Student: What is the target, and where does the binder sit?

Tutor: It is a YCII-related domain-containing protein. A nanobody is modelled against a site made of helices, a strand and nearby loops.

Student: The target sequence is: MFIVTVTYTAPLEDVEPLRPAHGDWLKQQIARRTLLVAGRQKALTGGVYLAPQMPVEDLGRLLATDPYVVGGVADHTVTEFTPHLVVPGLEALTVYE

The starting nanobody, numbered sequentially along its chain, is: DVQLVESGGGLVQPGGSLRLSCAASGFDFGIYVMSWFRQAPGKEREFIGAIRSSGGRTYYAVSEKGRFTISRDNSKNTLYLQMNSLRPEDTAVYYCAALLFNTPSEDEESYHYWGQGTLVTVSS

In silico complex, binder last:
Amino acid sequence: MFIVTVTYTAPLEDVEPLRPAHGDWLKQQIARRTLLVAGRQKALTGGVYLAPQMPVEDLGRLLATDPYVVGGVADHTVTEFTPHLVVPGLEALTVYE
Amino acid sequence: DVQLVESGGGLVQPGGSLRLSCAASGFDFGIYVMSWFRQAPGKEREFIGAIRSSGGRTYYAVSEKGRFTISRDNSKNTLYLQMNSLRPEDTAVYYCAALLFNTPSEDEESYHYWGQGTLVTVSS
């Protein structure tokens, strides 16, 4: 699985015009299950996505379409991890190979 | 197979200019952040700068004094380094590197692919 940290690289006034397109993009990824969770950082510095296991270049192609990246107002940092422990009901997130 | 191949290195006099190229194959070049590093004799490899996959936005090391310009041509899968006003201190092996995702990094351990390097010698 992947944790994607979104960090704004532009003032909020440049981010705000892109927010409607970014919101629509997020809804599309949630509906397609290419992202599992998306949220804003409390400090208004960016966002966080949780992505399921996929080929790493497929994640790269997906994130390259993020309106904040296309519009040049955010960067992505990605941490890959293996979810070994989950709460009851989320066992499908565990990955073995 | 993934390959990054640097070229354009050589001997140049102080105050001269040189353009390095990095030819890429075996991966989706257009979605990678591309970077230049260098390693002078007896020193650690140091970050020069990076160029993002979209929009062509560049990021340079704080120590960079504006003598170097990074560019890319995604239609040719090629990264460039234009070096001007060269000094003897610029003598090093120059490496290109590729990082997936849209955050340049100064940490060489973050990079997925590396070239073999090209030698630049600045001497009278």

How are designs judged?

Tutor: Structures and rankings alike come from computed predictions of the interface, with no affinities measured. Each design is compared with the parent sequence, the best so far.

Student: What does D28→Q + S54→D + T103→K do?

Tutor: It ranks far lower. In the parent sequence, D28 in CDR1 forms a salt bridge with target R61, S54 in CDR2 grazes target V69, and T103 in CDR3 hydrogen-bonds to the backbone of target H76. The variant cannot be placed reliably, so its contacts are unknown and no single edit takes the blame.

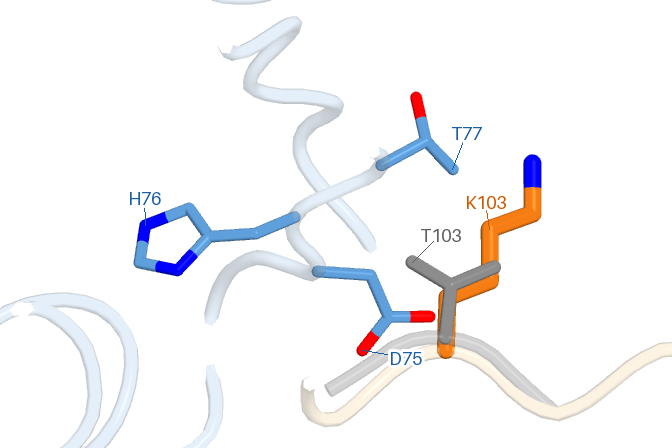
T103→K near target D75, H76 and T77, with the old side chain gray, the new one orange and target residues blue. In every panel, a dashed line is a polar contact in that particular model; some don't hold up in repeat predictions, and the text doesn't count them.

Student: And R57→N + N102→E?

Tutor: Predicted binding is much weaker. Binder R57 originally touches target G72 and pairs with D75, while binder N102 lies against target V69 and hydrogen-bonds to D75 and the A74 backbone. Removing a positive charge and adding a negative one near that aspartate may be unfavorable, though there is no dependable pose to check.

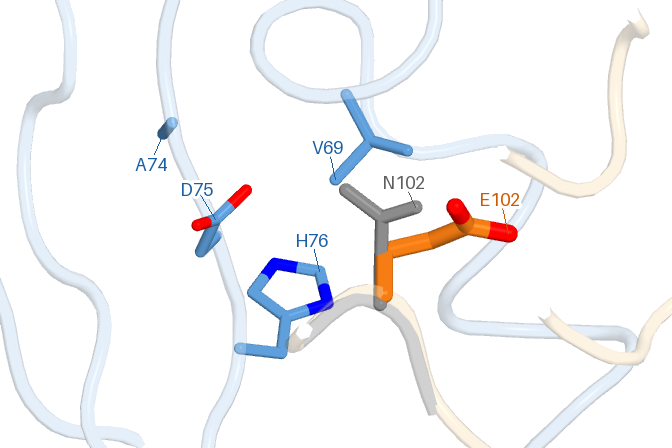
N102→E beside target V69, A74, D75 and H76.

Student: What about Y32→W + S54→R + N102→K?

Tutor: This also ranks far lower, with its placement uncertain. Binder Y32 hydrogen-bonds to target E57, and tryptophan lacks its hydroxyl. Lysine at 102 might seem to suit target D75, but it is longer than asparagine and cannot accept hydrogen bonds. Either edit, or the bulky R54, could be responsible.

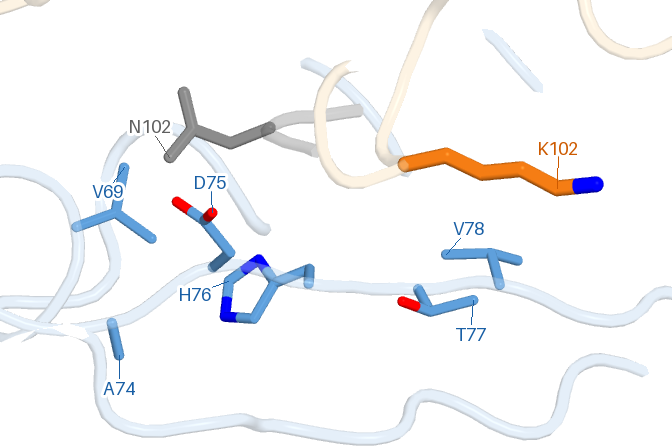
N102→K overlaid on the parent's pose, near target V69, A74, D75 and H76.

Student: How does F27→A + D28→Y + F101→Y fare?

Tutor: It falls far down the ranking and has no trustworthy pose. Binder F101 normally nestles among target V56, L59, G60, L63 and V78, a nonpolar patch where a hydroxyl may be costly to bury. The design also removes the charge that pairs with target R61 and a ring that brushes target E57.

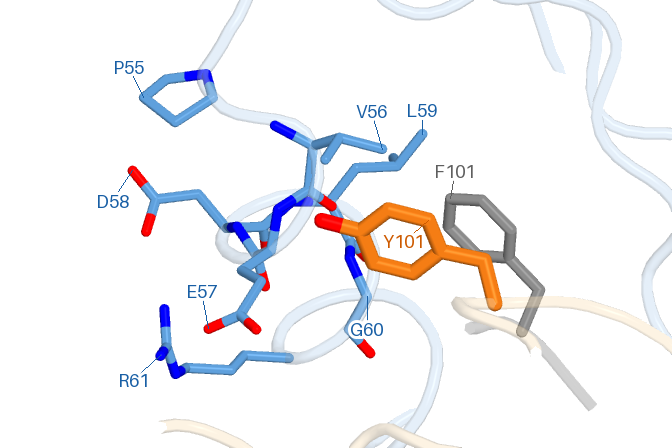
F101→Y overlaid on the parent's pose, with target V56, L59 and G60.

Student: And F101→Y + T103→Y?

Tutor: Again, predicted binding is much weaker, and the new contacts are unresolved. The recurring F101→Y is a suspect, but a large ring at 103 could also disturb the spot where threonine bonds to target H76.

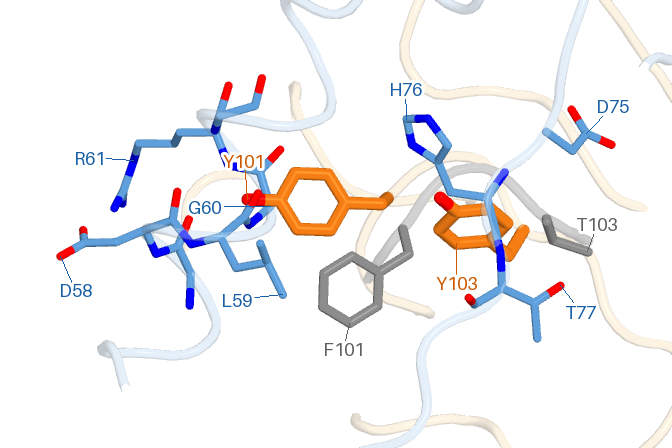
F101→Y + T103→Y overlaid on the parent's pose, near target L59, G60, D75 and H76.

Student: What happens with R57→K + F101→K + T103→N?

Tutor: The design ranks far lower, without a convincing arrangement on the target. Lysine keeps the charge at 57, but at 101 it replaces a ring surrounded by nonpolar residues. Burying a charge there is plausibly expensive, although these edits are not separated.

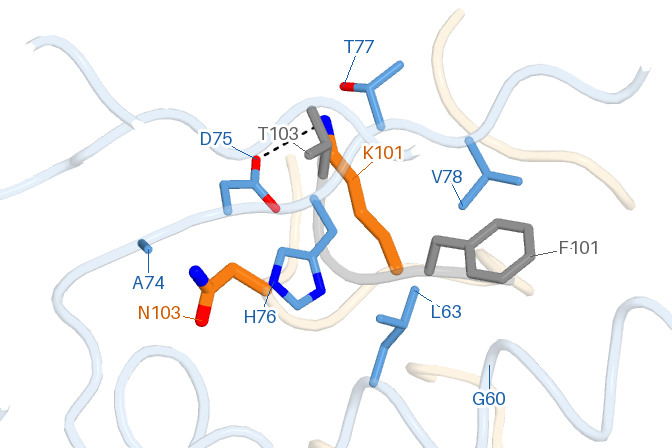
F101→K + T103→N with target G60, L63, H76 and V78.

Student: What about T103→R alone?

Tutor: Predicted binding is stronger, and this becomes the parent sequence. R103 trades threonine's hydrogen bond to the target H76 backbone for contact with D75 and T77. Its reach and positive charge may suit that acidic spot. Elsewhere, binder I31 gains contact with target E57, binder L100 loses target E57 and G60, and binder D28 approaches the like-charged E57, so a gain can carry local costs.

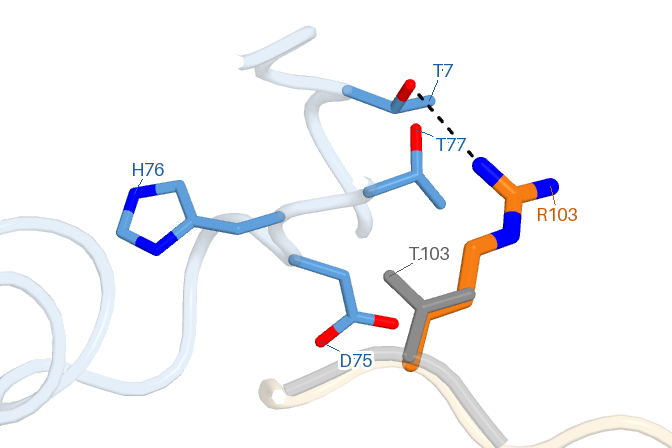
T103→R beside target T7, D75, H76 and T77.

Student: What does S54→H + P104→I do?

Tutor: The ranking is about level, so the parent sequence stays. H54 rests against target V70, where serine only skims V69, and residue 104 in CDR3 hardly reaches target D75 either way. Binder N102 gains hydrogen bonds to the target backbone at A74 and H76, but binder R57 loses its salt bridge to D75. These shifts may cancel.

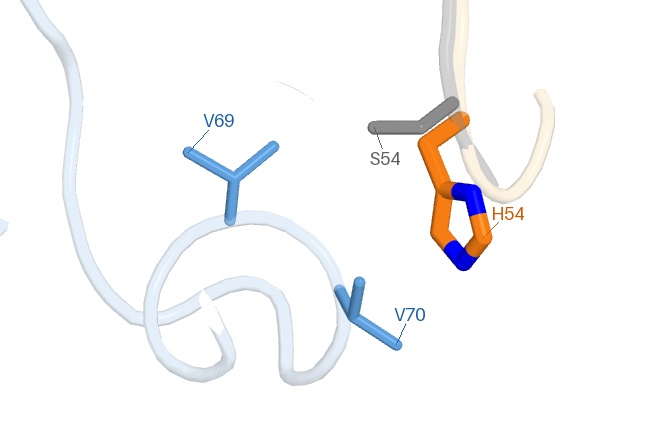
S54→H near target V69 and V70.

Student: And S54→H + P104→I + H112→N?

Tutor: This ranks higher, and all three edits carry forward. H54 now hydrogen-bonds to the backbone of target V70 as well as touching it, I104 stays marginal, and the shifts at binder N102 and R57 recur. Only H112→N distinguishes this from the previous design, yet neither residue at that CDR3 position contacts the target steadily. Its effect may be indirect, perhaps through loop shape.

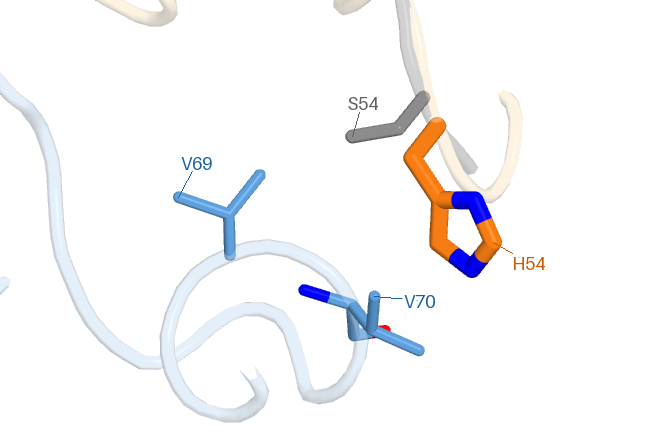
S54→H with target V69 and V70.

Student: How does N102→P fare?

Tutor: Predicted binding is far weaker. Proline touches target L63, V69 and H76 and keeps the main-chain hydrogen bond with H76, but asparagine's bonds to D75 and the A74 backbone disappear. Because this edit stands alone, it suggests that nonpolar contact cannot replace those bonds, though proline may also constrain the loop.

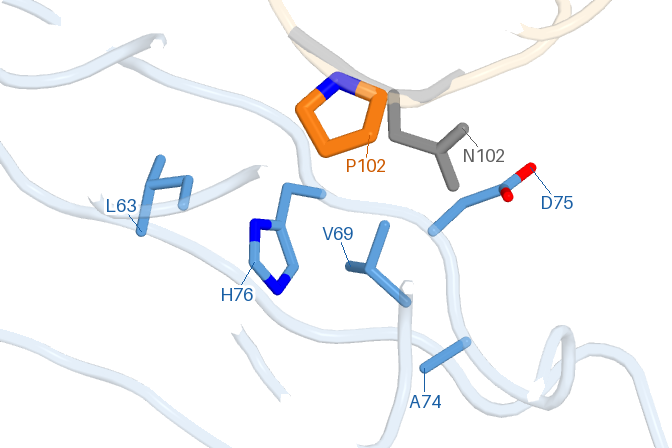
N102→P among target L63, V69, A74, D75 and H76.

Student: What about S53→I + D107→N?

Tutor: It ranks far higher and becomes the parent sequence. Serine at 53 in CDR2 has no lasting contact, whereas isoleucine lies against target A64 and V69. Neighboring H54 gains contact with target V69 and a hydrogen bond to the A64 backbone, while binder L100 and R103 shed some contacts. Covering that nonpolar surface is the likeliest explanation, but residue 107, without steady contact before or after, could contribute indirectly.

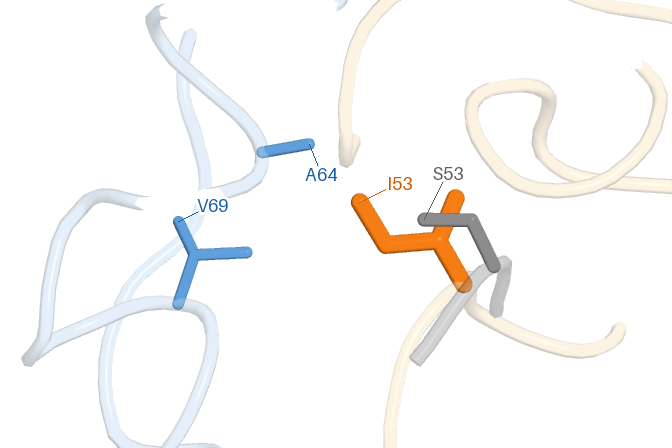
S53→I beside target A64 and V69.

Student: And F101→R?

Tutor: Expected binding is much weaker. Of phenylalanine's contacts with target V56, L59, G60, L63 and V78, arginine retains only V78. New contacts from binder R57, L100 and R103 do not compensate. This isolated edit supports the inference that the patch prefers a nonpolar ring, consistent with the tyrosine and lysine designs.

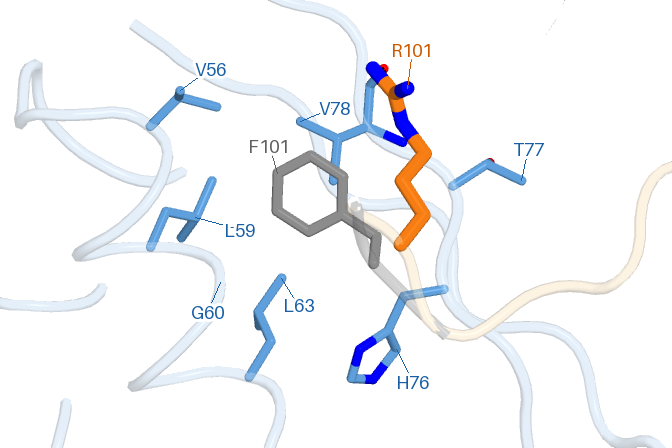
F101→R among target V56, L59, G60, L63 and V78.

Student: What comes of F27→W + D28→T + R52→Y?

Tutor: It ranks lower. W27 loses the faint contact with target E57, and T28 only grazes target E57 and R61, without the salt bridge. In CDR2, Y52 replaces arginine's salt bridge to target D75 with a hydrogen bond and close contact. Binder N102 also loses its bond to D75. The lost charge pairs may matter, but their shares are unclear.

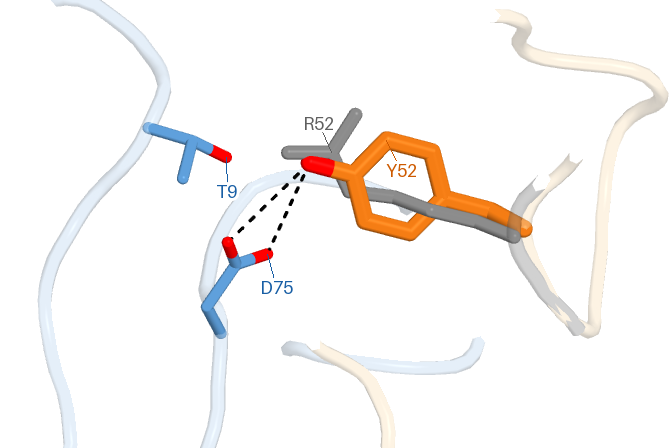
R52→Y near target T9 and D75.

Student: How about D28→W + N102→Y + I104→N?

Tutor: Predicted binding is far weaker, and no reliable pose emerges. Tryptophan cannot form the salt bridge to target R61, and tyrosine may be too large for asparagine's place beside target A74 and D75. I104 has little direct contact to lose, though its edit cannot be cleared.

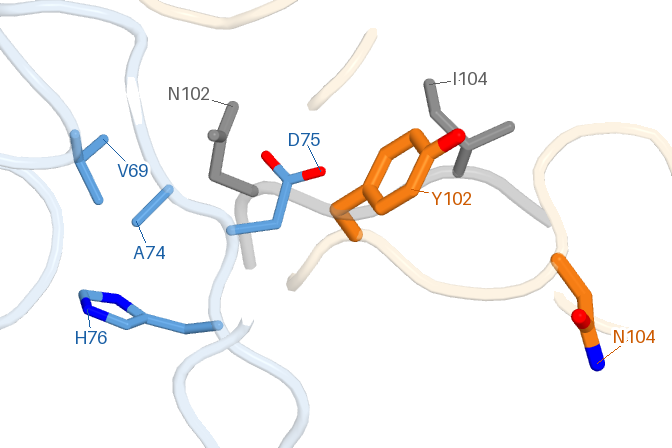
N102→Y + I104→N with target V69, A74, D75 and H76.

Student: And H54→I + R57→S + N102→K?

Tutor: That ranks far lower. I54 still touches target V70 but loses V69 and the A64 backbone bond. Binder R57, which by now hydrogen-bonds to target T9 and the G72 backbone, becomes a serine with no stable contact. K102 merely brushes target H76, giving up asparagine's hydrogen bonds. Each edit removes polar contacts, so all may contribute.

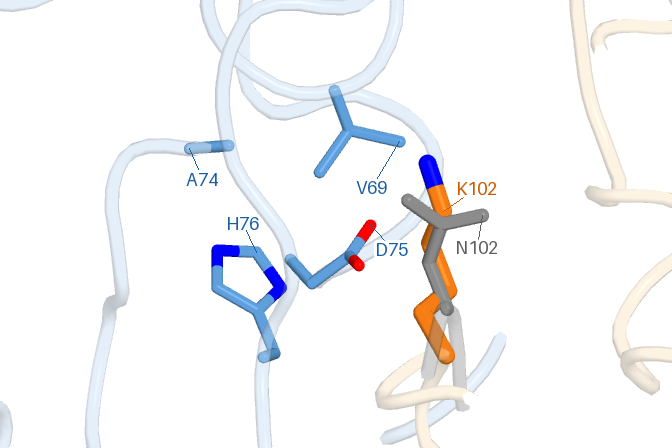
N102→K beside target V69, A74, D75 and H76.

Student: What does R52→Y + I53→L + N112→D do?

Tutor: Predicted binding is essentially unchanged, and the parent sequence stays. Y52 again exchanges the salt bridge for a hydrogen bond and contact with target D75. L53 keeps target A64 but loses V69, and residue 112 still has no steady contact. Tyrosine at 52 thus seems tolerable here, hinting that the earlier drop involving it owes more to the CDR1 edits.

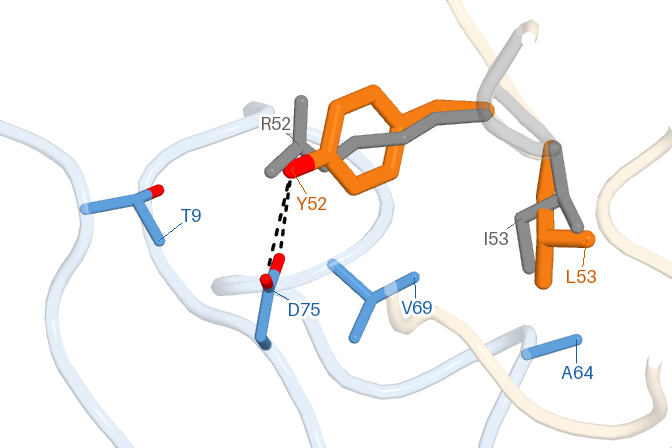
I53→L + R52→Y with target T9, A64, V69 and D75.

Student: Which design is best overall?

Tutor: The one carrying S53→I + S54→H + T103→R + P104→I + D107→N + H112→N. It ranks far higher than the start, and its interface is confidently predicted. Its sequence is: DVQLVESGGGLVQPGGSLRLSCAASGFDFGIYVMSWFRQAPGKEREFIGAIRIHGGRTYYAVSEKGRFTISRDNSKNTLYLQMNSLRPEDTAVYYCAALLFNRISENEESYNYWGQGTLVTVSS

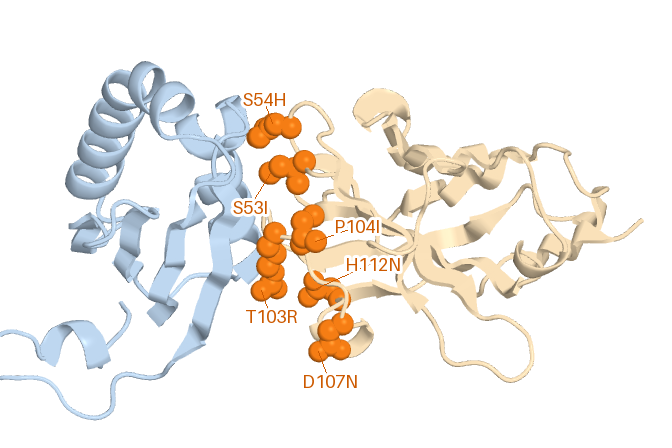
The final complex, with the target pale blue, the binder pale orange and side chains that differ from the start as orange spheres.

Student: So what does this target want from a binder?

Tutor: The predictions most clearly favor a nonpolar ring at binder 101, against target V56, L59, G60, L63 and V78, and a compact amide at 102, hydrogen-bonding along target A74 to H76. In CDR2 they favor an aliphatic side chain at 53 by target A64 and V69, with H54 alongside, although that evidence comes from combined edits. Arginine outranks threonine at 103.

Around this core, the favored design pairs binder D28 with target R61, binder Y32 with target E57, and binder R57 with target T9 and G72. At 52, either arginine or tyrosine can engage target D75. The predictions argue against charge or added polarity at 101 and against proline, charged or bulky residues at 102, and they suggest caution about removing the acid at 28.